A tyrosine, flanked by an aspartate and a serine in a lysine-bearing loop, was the most distinctive residue of the site examined here. The target was the bacterial GTP pyrophosphokinase Rsh, possibly represented by a single domain, and the binder was a helical minibinder of 73 residues.

Target sequence: MWSRDLYAKTLMFAAERHKDQKMKDKNVSYIVHLSLVAMELINLFATVKGFDEDYAIQTALLHDVIEDTDAQYSEVEKHFGGKIADGVLALTKDYSLPKEAQMKDSVARILKQPREISLVKMSDRISNLNPPPVSWDKEKIKNYYEETIFIYDSLHRADETMAQRLREKTESYKRFL

Starting design: NEARALLEARERAIEAMMAAVRREIRSVQRALRRAARGGHGNHHEYRAAEERYMRLLRILRRLQKMLDDVEDQ

This is the structural model for those sequences.
């Protein structure tokens, strides 16, 4: 059973680090995105058991803190422990690689983590399969859809219920192609 | 089409900065590999190189996001 107190502590940390960040093409705080990713996991855990729920939910709230803020691995480790910090790092793209290799590299590192990190990645993608930003052209929408297929093919074995949710969102996303 | 030309120039400038940062990252990675192999390595020097590497990665991430924003216009 996930902890409301760990959720609140983790959300406060993430909100402070992301305080100046908005969602793409919206005048809405980035913490809304983080909350939506965590919501997918909370909904899953209402019916699916056997996961470390706090680990998954805390990692979801923190999943962009290294990528989008000046927070480093050591800061995350200090506040949340090495297991969560490792998960956040796996979810962080390696920008020293060519852009076209970054998602493949991140997914490979995610697969070396406990299954909860695969759930976080699928939840993140699910939350982003809303109508695309108005600034995207058709080519970018198509590439995002294809990247989503790659994520599904790589991670679906982590949990059938989460995979079904991602598959449904992916199918609905076709209407934007 | 002054607006398109300006966006393309900004895009090229960001790409040039990213290329420069990637060259510096490769230099620091070589230094880290040498320090890791040494066995009698300088912990102060290794830690300084690691900090520089992490800073360069952060700069590169921010440049990539800037480039994405320009390309989306």
């Amino acid at each position: 059973m996930w902890s409301r107190d760990l959720y609140a502590k983790t959300l406060m940390f993430a909100a402070e680090r992301h305080k100046d960040q908005k969602m793409k093409d919206k005048n809405v705080s980035y913490i809304v995105h983080l909350s939506l990713v965590a919501m997918e996991l909370i909904n899953l855990f209402a019916t699916v058991k056997g996961f470390d729920e706090d680990y998954a939910i805390q990692t979801a709230l923190l999943h962009d803190v290294i990528e989008d803020t000046d927070a480093q691995y050591s800061e995350v480790e200090k506040h949340f422990g090495g297991k969560i910090a490792d998960g956040v790092l796996a979810l962080t793209k390696d920008y020293s690689l060519p852009k076209e290799a970054q998602m493949k590299d991140s997914v490979a590192r995610i697969l070396k983590q406990p299954r909860e990190i695969s759930l976080v990645k699928m939840s993140d993608r699910i939350s982003n399969l809303n109508p695309p930003p108005v600034s995207w052209d058709k080519e970018k929408i198509k590439n995002y859809y294809e990247e989503t297929i790659f994520i599904y093919d790589s991670l679906h074995r982590a949990d059938e219920t989460m995979a079904q949710r991602l598959r449904e969102k992916t199918e609905s996303y076709k209407r934007f192609l | 089409n002054e607006a398109r030309a300006l966006l393309e120039a900004r895009e090229r400038a960001i790409e040039a900065m990213m290329a420069a940062v990637r060259r510096e990252i490769r230099s620091v990675q070589r230094a880290l590999r040498r320090a890791a192999r040494g066995g009698h390595g300088n912990h102060h020097e290794y830690r300084a190189a690691e900090e520089r590497y992490m800073r360069l990665l952060r700069i590169l991430r921010r440049l990539q996001k800037m480039l994405d924003d320009v390309e989306d216009q």

Every structure was computed rather than measured, and every statement about binding is a prediction drawn from a modelled interface. Each variant was made from the best design so far, called the working design, and compared with it. All changes were made in the binder.

## Variant 1: A49→L/D72→A

A49→L/D72→A altered the second helix of the starting design, which had no reliable placement on the target and thus no assignable contacts. Binding-wise, the variant was predicted to be impaired. It also lacked a dependable pose, so contacts could not explain the decline, and both changes were dropped.

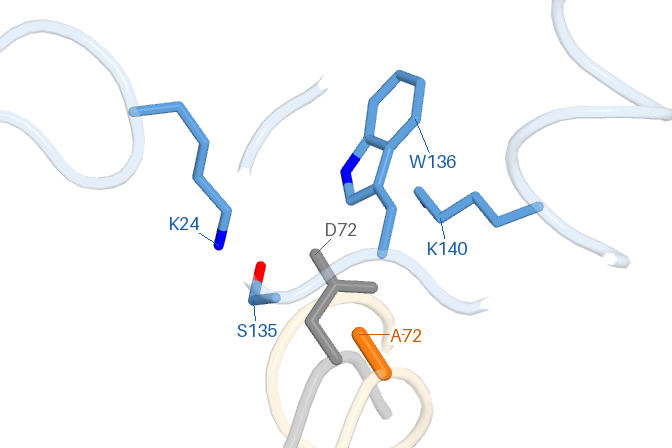
The D72→A change near target K24, S135, W136 and K140, with the old side chain in gray, the new one in orange and target residues in blue. Dashes in these pictures mark polar contacts in a single prediction; the discussion ignores those that don't recur across predictions.

## Variant 2: I25→F/D68→E

I25→F/D68→E changed a residue on each of the first and second helices, neither with known contacts. Per the model, the pair probably boosted affinity for the target, and this became the working design. A credible pose emerged, with binder F25 resting against target S96 and binder E68 lying along target K99 in a salt bridge. The ring may have offered a broader packing surface, and glutamate reaches further than aspartate, but their contributions could not be separated.

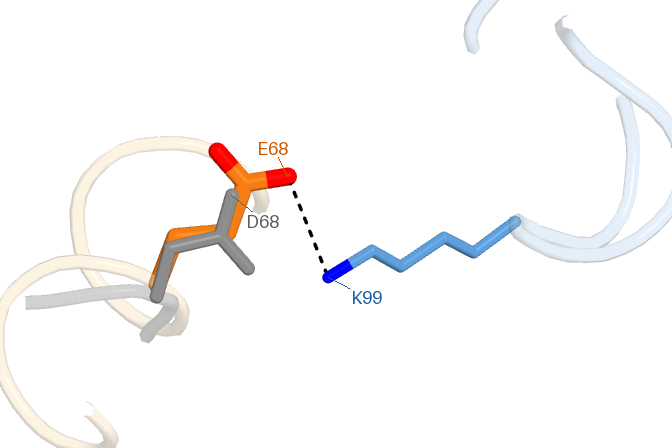
The binder's D68→E change beside target K99.

## Variant 3: D72→P

D72→P replaced an aspartate at the end of the second helix that formed salt bridges with target K24 and K140. Per the model, it probably impaired recognition of the target. The proline made no lasting contact, and the lost charge pairing was the likely cost, perhaps compounded by proline's inability to donate a helical backbone hydrogen bond.

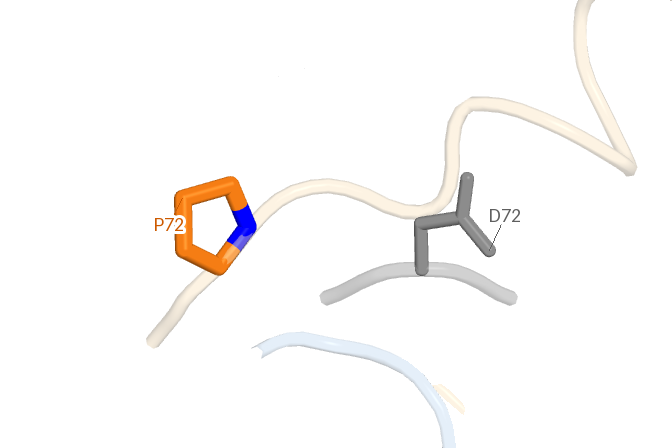
The D72→P change, with the old binder laid onto the new pose and no target residue near enough to be drawn.

## Variant 4: D72→A

D72→A exchanged the same partner of target K24 and K140 for a small, helix-favoring residue. Relative to the working design, predicted binding deteriorated. The binder could no longer be placed with confidence. Because alanine suits a helix well, the missing carboxylate was a better explanation for both results at this position than backbone distortion, and D72 stayed.

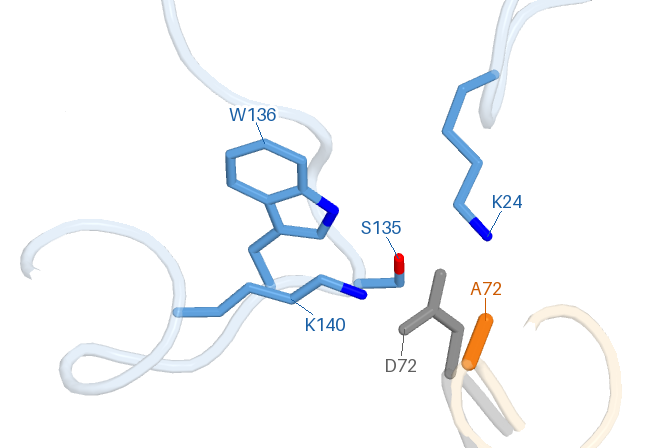
The D72→A variant laid onto the earlier design's pose, with target K24, S135, W136 and K140.

## Variant 5: R22→I

R22→I replaced a first-helix arginine that hydrogen-bonded to the backbone of target Y95 and L97. The change seemed, in the model, to diminish affinity greatly. No trustworthy pose remained. Arginine can donate hydrogen bonds to exposed loop carbonyls from a distance, whereas isoleucine is short and nonpolar, so an anchor had probably been removed.

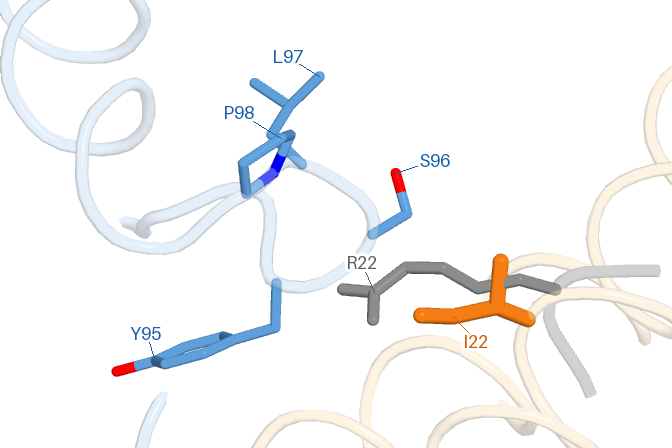
The R22→I change beside target Y95, S96, L97 and P98.

## Variant 6: F25→Y/E71→M

F25→Y/E71→M added a hydroxyl to the ring lying against target S96 and replaced a second-helix glutamate that only grazed target K99. Predicted affinity declined from that of the working design. Y25 kept the packing and added a hydrogen bond to S96, while M71 found no stable partner. The extra bond may not have repaid the cost of taking the hydroxyl out of water, or the lost charge near K99 may have mattered. Neither change was kept.

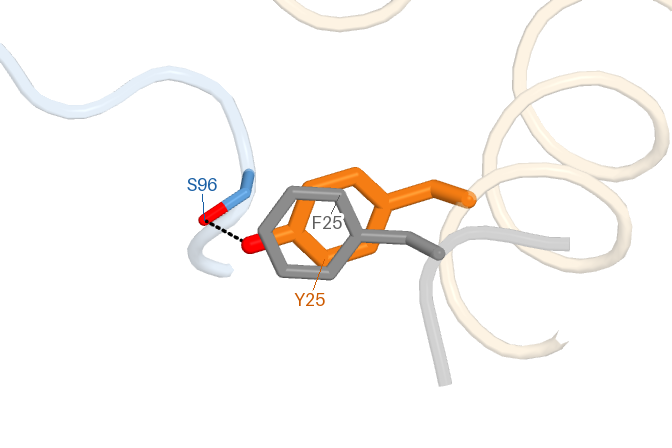
The F25→Y change beside target S96.

## Variant 7: R22→Q/F25→K

R22→Q/F25→K altered the first-helix residues that bonded to the backbone of target Y95 and L97 and leaned on S96. In predicted binding, the variant was severely impaired. Its placement became uncertain. Glutamine can donate hydrogen bonds but lacks arginine's reach and charge, and lysine offers no flat packing face. Either loss could have loosened the hold on the loop.

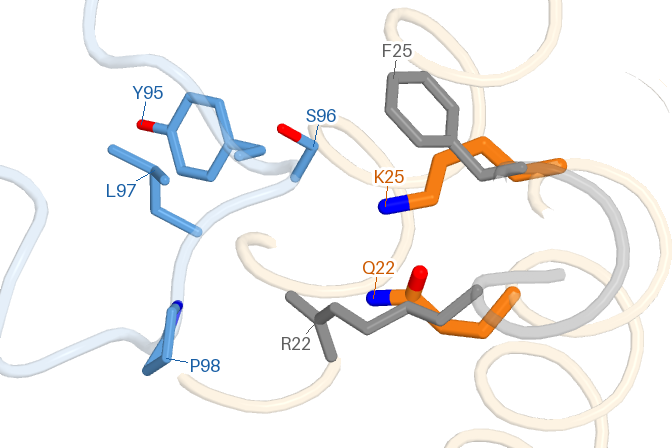
The R22→Q/F25→K changes beside target Y95, S96, L97 and P98.

## Variant 8: F25→Q/D72→W

F25→Q/D72→W replaced the ring against target S96 and the acid paired with target K24 and K140. Per the model, the pair probably lowered affinity by a wide margin. The model did not settle on a pose. Losing the D72 charge had already been unfavorable, and either tryptophan's bulk or the missing ring might have deepened the loss.

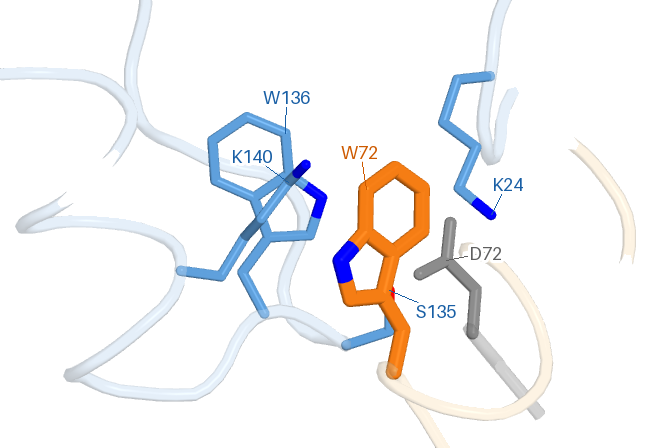
The D72→W change near target K24, S135, W136 and K140.

## Variant 9: K65→F

K65→F replaced a second-helix lysine that formed a salt bridge with the target's D68. Per the model, it probably weakened recognition of the target. No reliable pose was found. The lysine had faced an acidic loop, where a hydrophobic ring presumably could not substitute for a positive charge.

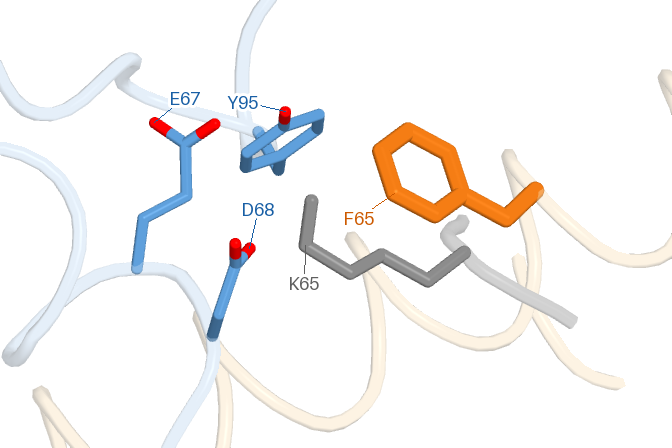
The K65→F change near target E67, D68 and Y95.

## Variant 10: R61→W

R61→W replaced a second-helix arginine that lay against target E67 and Y95. Relative to the working design, predicted binding deteriorated sharply. The variant had no convincing placement. A rigid, neutral indole was probably a poor fit where a flexible cation had run between a carboxylate and a tyrosine ring.

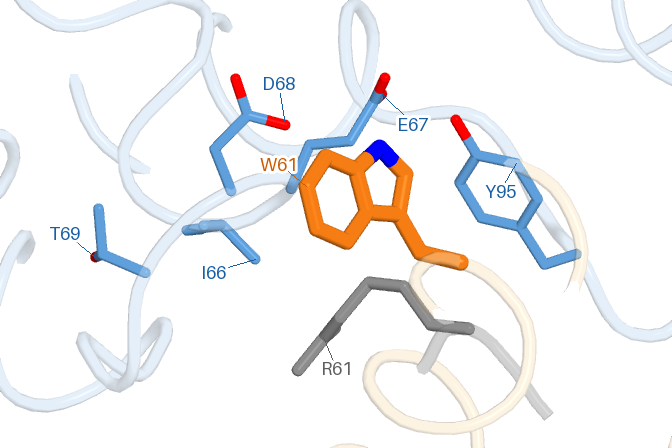
The R61→W change among target I66, E67, D68, T69 and Y95.

## Variant 11: K65→E/D72→A

K65→E/D72→A reversed the charge paired with target D68 and removed the one paired with target K24 and K140. Together they seemed to diminish modelled affinity greatly. Again the pose was unresolved. The decline exceeded that for D72→A alone, suggesting an added penalty from setting glutamate against the acidic loop. The I25→F/D68→E variant remained the working design.

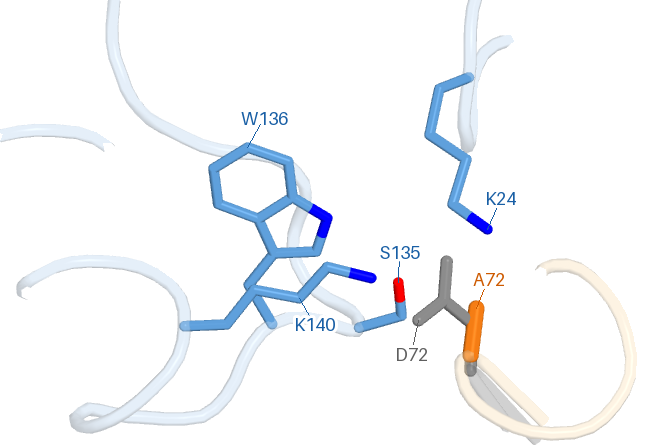
The D72→A change, with the variant laid onto the earlier design's pose, near target K24, S135, W136 and K140.

## Variant 12: L57→N

L57→N put an amide in place of a second-helix leucine that rested on target S96. Predicted affinity improved over the working design, and the change was carried forward. N57 hydrogen-bonded to the backbone of target K93 and Y95 and lay against Y95. Elsewhere, binder Y53 gained a hydrogen bond to target D94, while binder M54 and R58 met target L89 and D70, respectively. The compact amide probably satisfied loop backbone groups that leucine could not, helping the helix to seat.

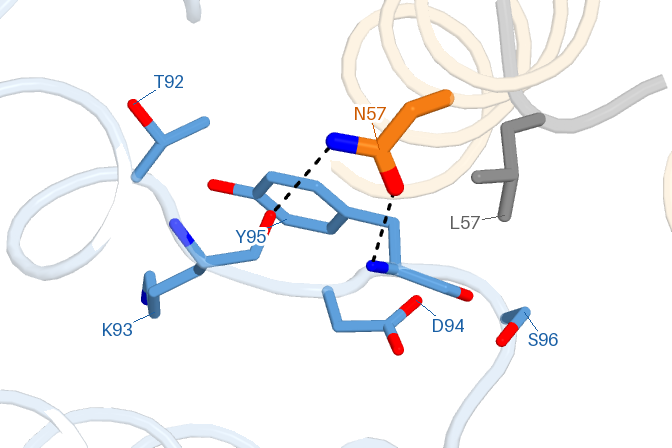
The L57→N change beside target T92, K93, D94, Y95 and S96.

## Variant 13: R61→V

R61→V shortened an arginine that, in the new working design, both lay against target E67 and Y95 and formed salt bridges with target E67 and D68. Binding-wise, the variant was predicted to be impaired. Valine kept the packing but not the salt bridges. Binder K65 picked up target D68 and binder D72 bonded to target S135, but binder L60 left target S96 and binder Q64 lost target K99 and Q102. Packing alone appeared insufficient here, and the valine was discarded.

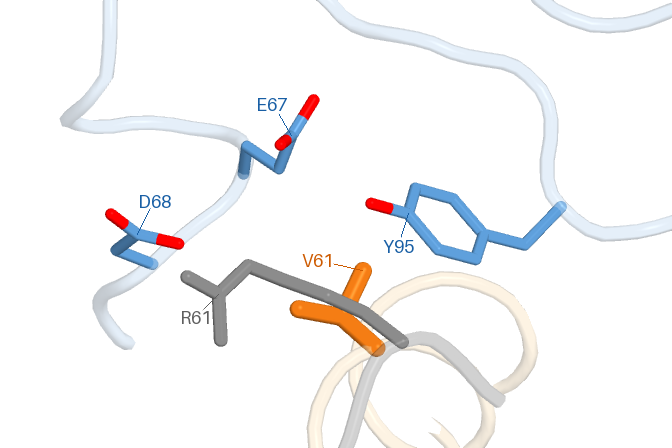
The R61→V change beside target E67, D68 and Y95.

## Variant 14: R61→K

R61→K exchanged the same arginine, engaged with target E67, D68 and Y95, for another basic residue. Per the model, it probably raised affinity for the target, giving a new working design. Lysine preserved the packing and the salt bridges, and binder R58 gained contact with target D68. With the tryptophan and valine results, this suggested a need for a flexible cation. Lysine's smaller head may have left room for R58, although its own contacts did not explain the advantage.

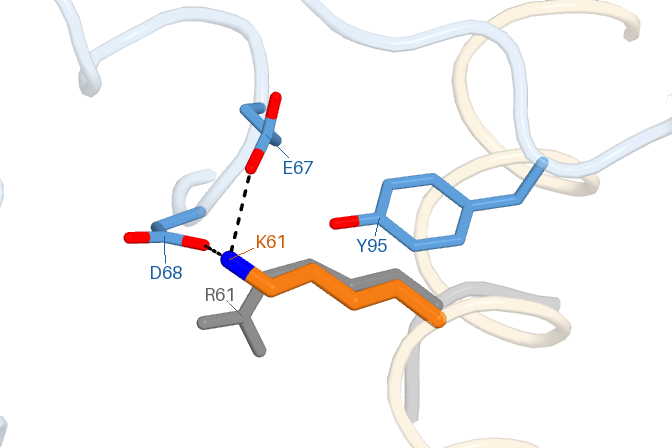
The R61→K change beside target E67, D68 and Y95.

## Variant 15: N57→Y

N57→Y enlarged the residue that touched target Y95 and bonded to the backbone of target K93 and Y95. Per the model, it probably impaired recognition of the target. Y57 kept the K93 bond and pressed against target E67, T92 and Y95, but the Y95 backbone bond disappeared and the pose shifted. Binder R22 gained contact with target S96, and binder E50 with target Q72 and S74, while binder E51, Y53 and R58 parted from target Q72, D94 and E67, respectively. The ring probably displaced the helix, and N57 was retained.

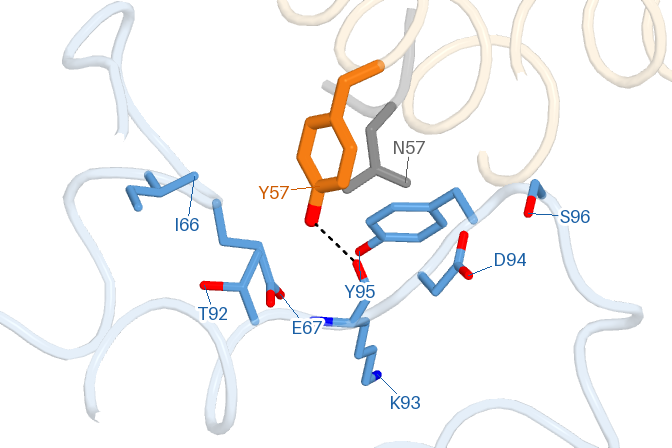
The N57→Y change among target I66, E67, T92, K93, D94, Y95 and S96.

## Variant 16: E15→K/L60→S

E15→K/L60→S reversed a first-helix charge that had no persistent target contact and shrank a second-helix leucine lying on target Y95 and S96. Relative to the working design, predicted binding improved, and both changes were kept. S60 still touched Y95 and now hydrogen-bonded to its backbone, binder F25 also reached Y95, and K15 remained without a steady partner. As at position 57, a small polar residue plausibly suited the loop better than leucine, though a longer-range effect of K15 could not be excluded.

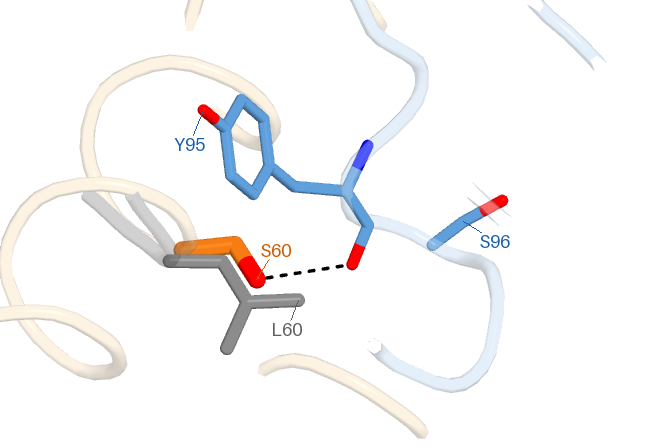
The L60→S change beside target Y95 and S96.

## The resulting design

The best design overall carried E15→K/I25→F/L57→N/L60→S/R61→K/D68→E. Its predicted binding was far better than that of the start, and its interface was modelled with confidence.

Final design: NEARALLEARERAIKAMMAAVRREFRSVQRALRRAARGGHGNHHEYRAAEERYMRLNRISKRLQKMLEDVEDQ

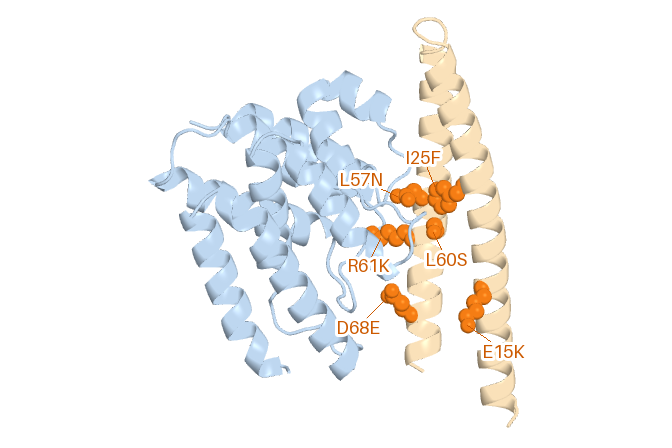
The whole final complex, with the target in pale blue, the binder in pale orange and side chains that differ from the start as orange spheres.

## What the predictions favored

The interface centered on target Y95 and its loop. The predictions favored small polar side chains at binder positions 57 and 60, bonding to the loop backbone, with F25, K61 and Q64 gathered around the tyrosine. The evidence was clearest for N57, since S60 and F25 each arrived with another change. Binder Y53 added hydrogen bonds to target D94 and S96, Q64 bonded to target Q102, and M54 rested on target I66, although none of these positions was varied.

Around this center, the predictions favored complementary charge. The target's acidic E67–D70 stretch was met by binder K61 and R58, and target E77 by binder R47. Binder E68 paired with target K99 and K140, and binder D69 with target K24. Binder R22, K65 and D72 resisted replacement in an earlier working design, but their roles appeared to depend on the pose: R22 and K65 were not among the final contacts, and D72 ended near the like charge of target D137.

The predictions argued against bulky rings at binder positions 57 and 61, against an uncharged residue at 61, and against removing the charges at 22, 65 or 72 while they had partners on the target.